Interviewer: The target is a winged helix-turn-helix domain-containing protein, with this sequence: MSEIPVIKTRRKGRIHTQSMLIPSEGMVSQALWAAPPARLSDLGTIRQALATEYGADACCPVTVQRHLVEISKCGKAPYWRVVDPERPFARRMEGGAELIRQRLNDERANADQRKASSNSAS
The starting design is an 88-residue minibinder: NFFEAKGYVEISDEEFELLKMMSEDEKEEKAKELGVSSSKAKFYGEILNKYPKFDKKEFKYYLADPLSKKDRKIIRRILKKILEEFEQ

Modelled complex:
Amino acid sequence: MSEIPVIKTRRKGRIHTQSMLIPSEGMVSQALWAAPPARLSDLGTIRQALATEYGADACCPVTVQRHLVEISKCGKAPYWRVVDPERPFARRMEGGAELIRQRLNDERANADQRKASSNSAS
Amino acid sequence: NFFEAKGYVEISDEEFELLKMMSEDEKEEKAKELGVSSSKAKFYGEILNKYPKFDKKEFKYYLADPLSKKDRKIIRRILKKILEEFEQ
């Protein structure tokens, strides 16, 4: 279920080092569920939030992208909240950019329906 | 590709994200590892540090500057070294 985080140290220039989180698929999935529905969040912001949560300076972008591809195939978590359908990476997702747009639109329609029902109930 | 014929270097999403994560100094140091002169290394570091172009028509990212055939080959080797560092 939960996985132990891997943090690696890499050299950053001649005299500095950087710790880098190698996130598990579960950690990425959890971050996706925490992202606001009906919106496209910046993937870089999500990576930094993961790094901060686990006490690393940065989060490996290659590992995150690989996990997002796998998450899209199994439908485990809402990857469409962080994968921009207008960028080439979206084409690596199961169903491509069009499925991302559809999922975001579905979430927006759901949010609008809840708003309309609330207005009617008052 | 029209951009490749004009001397622009295509980069992948992975390469774009890795370049954003790196400082200009890191990019220059990667170039130095290939044995190029210090001035060439600085030049390549500057090229790799510019925000890439997005071509909506081809749906691709390109480095911001057109480059000679020789410089494009060297840039591809630098990008390969960068990607290999992060693929573990």
């Amino acid at each position: 279920m939960s996985e132990i985080p891997v943090i690696k140290t890499r050299r950053k220039g001649r005299i500095h080092t950087q710790s880098m989180l190698i996130p598990s698929e579960g950690m990425v999935s959890q971050a996706l569920w925490a992202a606001p529905p009906a919106r496209l969040s910046d993937l870089g912001t999500i990576r930094q939030a993961l790094a901060t949560e686990y006490g690393a300076d940065a989060c490996c972008p290659v590992t995150v992208q690989r996990h997002l591809v796998e998450i899209s195939k199994c439908g485990k978590a809402p990857y469409w909240r962080v994968v921009d359908p207008e960028r080439p990476f979206a084409r690596r997702m199961e169903g491509g950019a069009e499925l991302i747009r559809q999922r975001l639109n579905d979430e927006r329609a759901n949010a609008d329906q809840r708003k309309a029902s609330s207005n009617s109930a008052s | 590709n029209f951009f490749e014929a004009k001397g622009y270097v295509e980069i992948s999403d992975e390469e774009f994200e890795l370049l954003k994560m790196m400082s200009e100094d890191e990019k220059e140091e990667k170039a130095k590892e290939l044995g190029v002169s210090s001035s060439k290394a600085k030049f390549y570091g500057e090229i790799l540090n510019k925000y890439p172009k997005f071509d909506k028509k081809e749906f691709k990212y390109y480095l911001a500057d057109p480059l000679s055939k020789k410089d494009r080959k060297i840039i591809r080797r630098i990008l390969k070294k960068i990607l290999e560092e992060f693929e573990q």
How does it sit on the target?

Designer: It has no reliably predicted position. Every structure and effect on binding here is computed, and none is measured.

Interviewer: Is E14→Q, in the binder's second helix, harmful or helpful to the complex?

Designer: Harmful, by prediction. The replacement removes a negative charge, but neither version docks convincingly, so contacts cannot explain the decline.

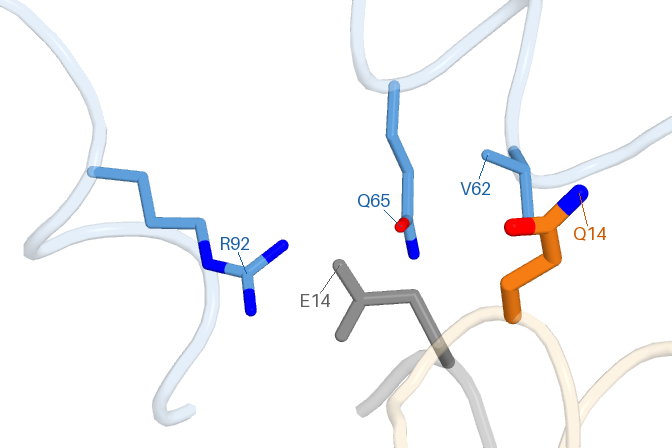
E14→Q near target V62, Q65 and R92, with the old side chain gray, the new one orange and target residues blue. In every panel, a dashed line is a polar contact in that particular model; the description keeps to bonds found in a majority of the models.

Interviewer: Would F54→M, in the first strand, hurt the binder's grip?

Designer: Yes, predicted binding weakens. A flexible chain replaces an aromatic ring, but the pose remains uncertain and the cause unclear.

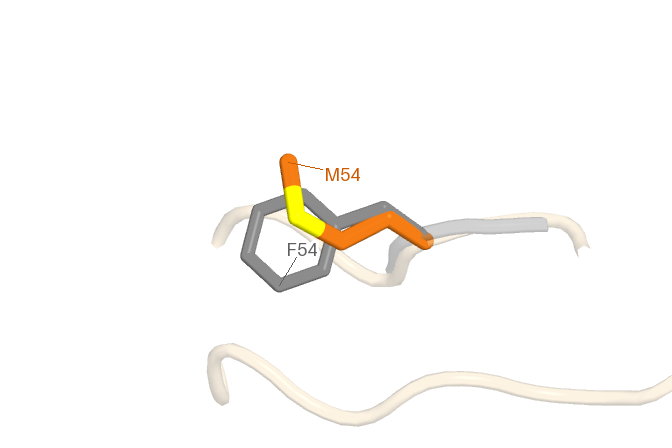
F54→M, with the old binder laid onto the new pose and no target residue close enough to draw.

Interviewer: Does the E14→N mutant hold on more tightly?

Designer: Seemingly yes, with a large predicted gain. The binder now has a defined pose, where N14 rests against target V62 and hydrogen-bonds to Q65 and R92, all in helices. The short amide may suit that spot, though this doesn't explain why the whole binder settles. This mutant becomes the parent sequence.

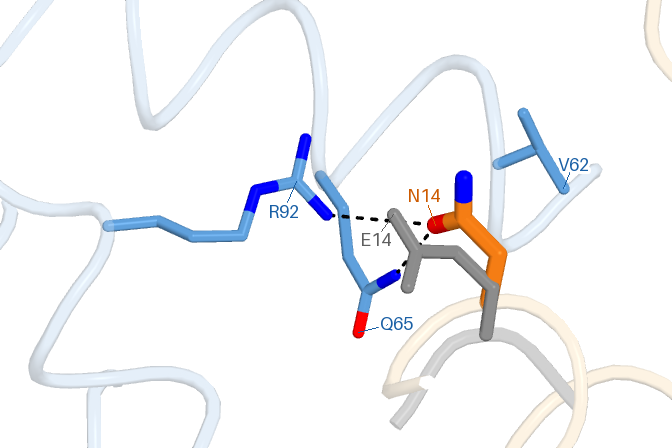
E14→N beside target V62, Q65 and R92.

Interviewer: Can you tell me whether E29→L, in the third helix, damages the interface?

Designer: Yes, predicted binding suffers badly. Binder E29 lies against R14 in a target loop, and with leucine the pose becomes unreliable. An acid probably suits these basic surroundings better than a hydrocarbon.

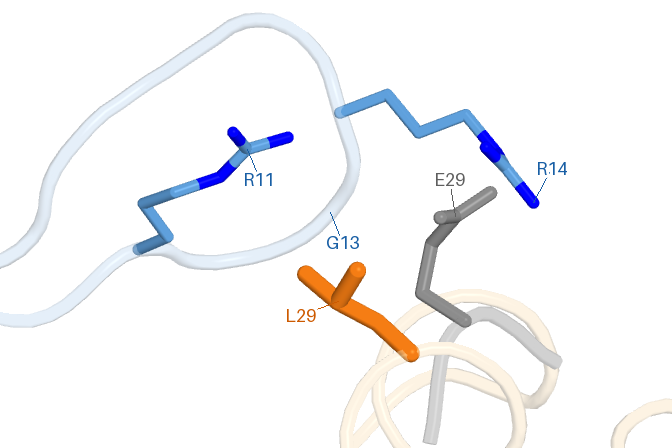
E29→L near target R11, G13 and R14.

Interviewer: Is M21→F, in the second helix, harmful or helpful?

Designer: Very helpful, the prediction says. Methionine touches only target P61, whereas phenylalanine reaches M20, A58 and P61, plausibly covering that nonpolar patch more fully. Binder E29 also meets target G13, although N14 loses its bond to Q65 and E17 leaves P61. F21 joins the parent sequence.

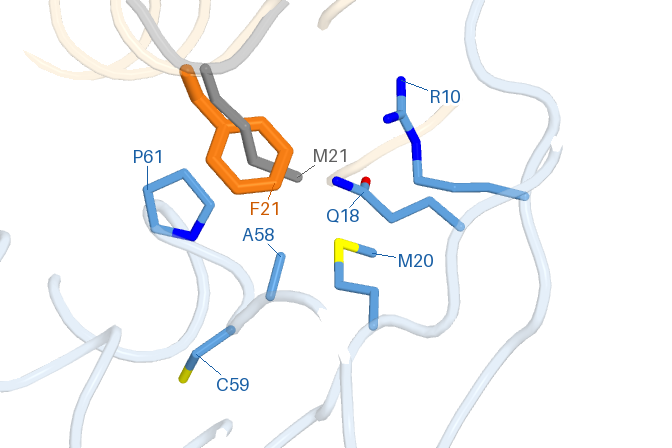
M21→F among target R10, Q18, M20, A58, C59 and P61.

Interviewer: Would E26→Q, in the third helix, hurt the grip?

Designer: Yes, predicted binding weakens sharply. Binder E26 forms a salt bridge with R10 and leans on K12, both in target strand structure. Neutral glutamine merely touches R10. The pose shifts, adding some second-helix contacts but breaking the links from binder D13 and N14 to target R92. The lost charge is the likely trigger.

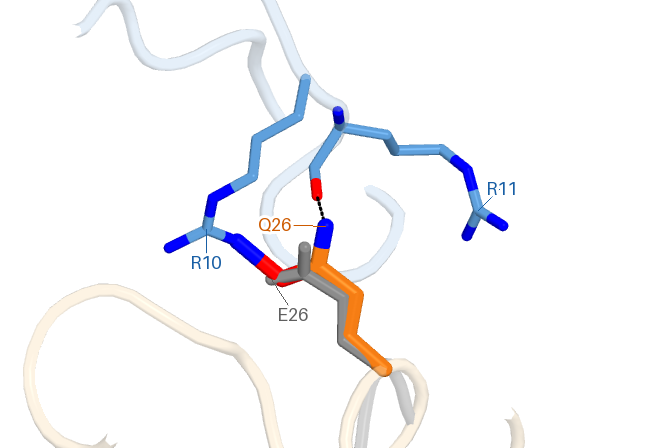
E26→Q near target R10 and R11, with the old binder laid onto the new pose.

Interviewer: Does the F59→R mutant, changed in the second strand, hold on more tightly?

Designer: Seemingly not; its modelled grip loosens greatly. Binder F59 lies across target E86, R87, P88 and R91. Arginine keeps only the R91 contact and brings positive charge close to R91 and R101, which suggests repulsion. Binder L18 also loses touch with target P61.

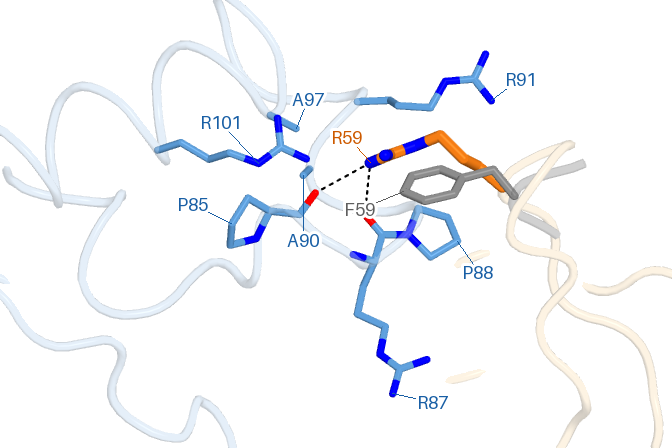
F59→R near target P85, R87, P88, R91 and R101.

Interviewer: Do N14→E and E17→D together, both in the second helix, damage the interface?

Designer: No, predicted binding benefits. Position 14, a glutamate again, keeps its contact with target V62, trades a hydrogen bond to R92 for salt bridges with R66 and R92, and adds a backbone hydrogen bond with Q65. Position 17 keeps its salt bridge to target R47 and now hydrogen-bonds to Q65 instead of just touching it. Binder D13 loses its R92 bridge but gains contacts with Q65, P88 and F89.

Acids seem well matched to these arginines, but neither replacement can take the credit alone. Both enter the parent sequence.

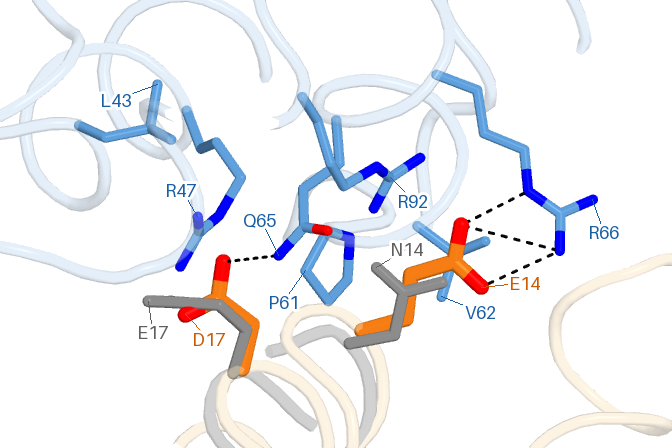
N14→E and E17→D among target R47, V62, Q65, R66 and R92.

Interviewer: Is E26→Y harmful or helpful?

Designer: Very harmful, as modelled. In the current parent sequence, E26 bridges to both R10 and K12 of the target, and with tyrosine no dependable pose remains. A bulky, neutral ring presumably cannot stand in for that charge pairing.

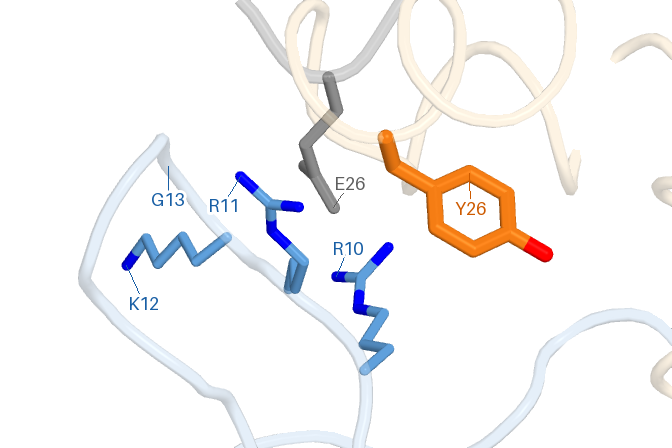
E26→Y beside target R10, R11, K12 and G13.

Interviewer: Would F59→N hurt the grip?

Designer: No, predicted binding holds about steady. Asparagine touches only target P88, giving up E86, R87 and R91. The ring therefore looks dispensable, and arginine's trouble here more likely comes from its charge. With no clear gain, the parent sequence keeps F59.

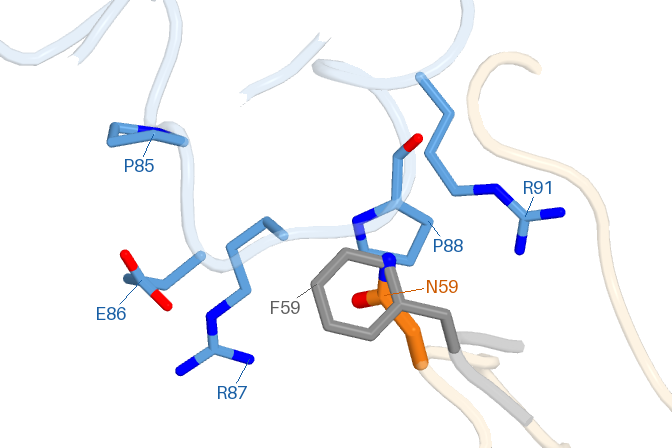
F59→N beside target P85, E86, R87, P88 and R91.

Interviewer: Does the L18→W mutant, changed in the second helix, hold on more tightly?

Designer: Seemingly not; the computed grip is far looser. Leucine nestles against target P61 and V62. Tryptophan touches R10, M20 and P61, with the binder in a different pose. The large ring probably does not fit where leucine sits.

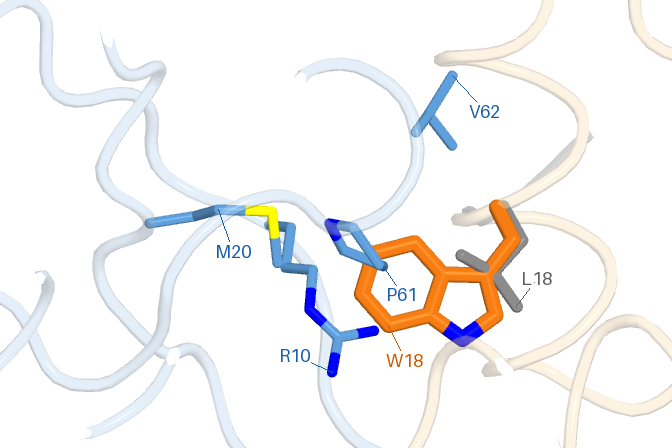
L18→W near target R10, M20, P61 and V62, with the old binder laid onto the new pose.

Interviewer: Could you say whether F21→Y damages the interface?

Designer: Yes, binding is expected to suffer greatly. Tyrosine keeps target A58 and P61 and gains a hydrogen bond to Q18, but loses M20. Elsewhere, binder D25 loses its bond to the backbone of target R14, and F54 leaves target R87. Accommodating the hydroxyl appears to cost more than its bond returns.

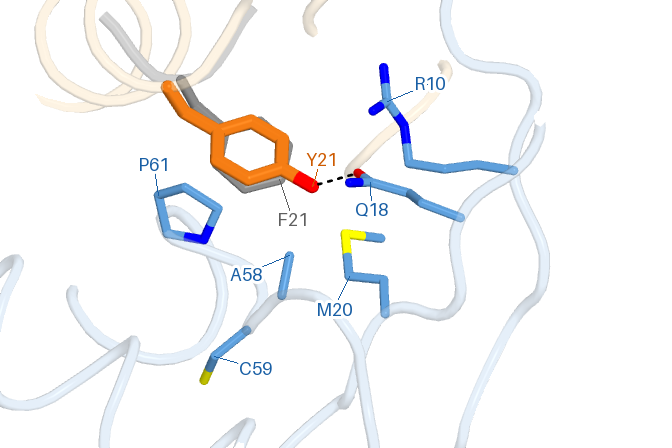
F21→Y among target R10, Q18, M20, A58, C59 and P61.

Interviewer: Is E14→D harmful or helpful?

Designer: Strongly harmful, by prediction. Aspartate keeps the salt bridge to target R92 but loses V62, Q65 and R66. Binder D13 also loses its hydrogen bonds to Q65 and F89, and D17 its bridge to R47. The charge is unchanged, so in this parent sequence glutamate's extra reach seems to matter.

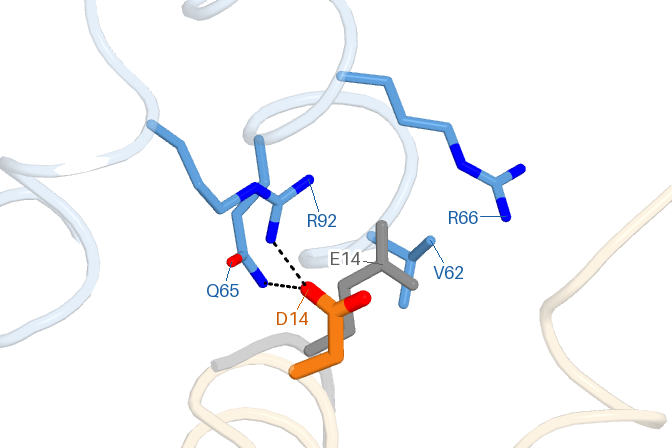
E14→D beside target V62, Q65, R66 and R92.

Interviewer: Would E26→S hurt the grip?

Designer: Yes, predicted binding drops steeply. Serine hydrogen-bonds to the backbone of target G13, and binder S23 meets K12, but the bridges to R10 and K12 vanish, as does binder F54's contact with R87. Amide, ring and small hydroxyl all fall short here, pointing to a need for negative charge.

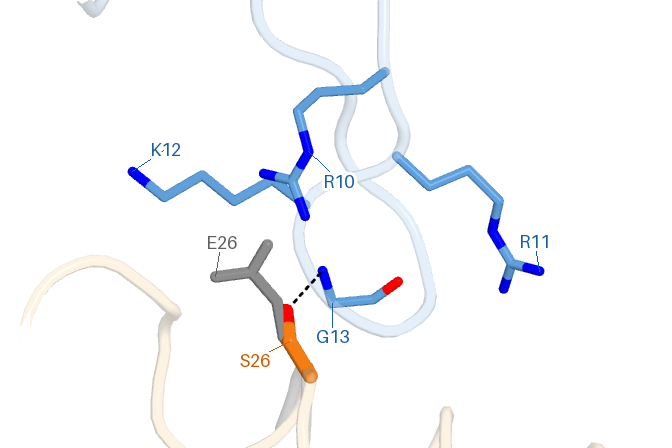
E26→S beside target R10, R11, K12 and G13.

Interviewer: Does a mutant with both E14→P and E26→Q hold on more tightly?

Designer: Seemingly not; predicted binding is much weaker, with no trustworthy pose. It removes the acids that pair with target R66 and R92 and with R10 and K12, and proline may also distort the helix. E26→Q alone is damaging in an earlier parent sequence, so proline's share is unknown.

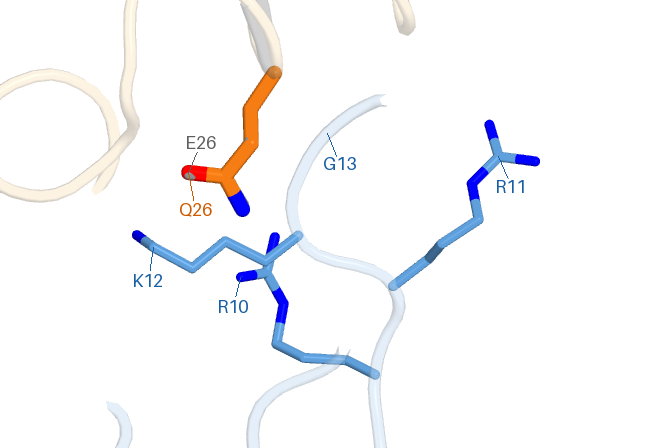
E26→Q near target R10, R11, K12 and G13, with the mutant laid onto the earlier design's pose.

Interviewer: Does E29→L damage the interface in the current parent sequence?

Designer: Yes, the predicted loss is again large, and the binder has no settled position. E29 only touches target G13 here, which hardly explains so much. Its charge may complement the basic residues nearby.

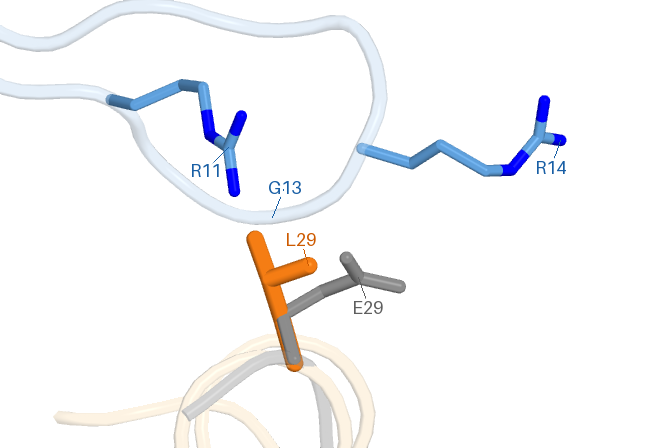
E29→L near target R11, G13 and R14, with the mutant laid onto the earlier design's pose.

Interviewer: Which design comes out best overall?

Designer: The parent sequence carrying M21→F and E17→D, with position 14 back at its original glutamate: NFFEAKGYVEISDEEFDLLKFMSEDEKEEKAKELGVSSSKAKFYGEILNKYPKFDKKEFKYYLADPLSKKDRKIIRRILKKILEEFEQ
Its interface is confidently modelled, and its predicted binding is far better than the starting design's.

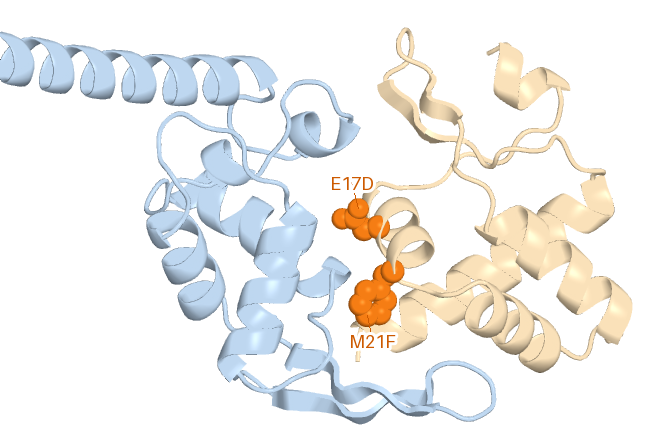
The final complex, with the target pale blue, the binder pale orange and side chains that differ from the start as orange spheres.

Interviewer: What does this target want from a binder?

Designer: The predictions favor acids around a snug nonpolar center. That center is binder L18 on target P61 and V62, and F21 on M20, A58 and P61. Around it, they favor glutamate at 26 for target R10 and K12, glutamate at 29, and E14 together with D17 for R47, Q65, R66 and R92.

Binder D13, D25, Y61, E85, F86 and E87 also make contacts, but their preferences are untested. F54 rests on target R87 and P88, while position 59 accepts either phenylalanine or asparagine.

The predictions argue against positive charge at 59, tryptophan's bulk at 18, a hydroxyl on the ring at 21, shortening the acid at 14, and neutral side chains at 26 or 29.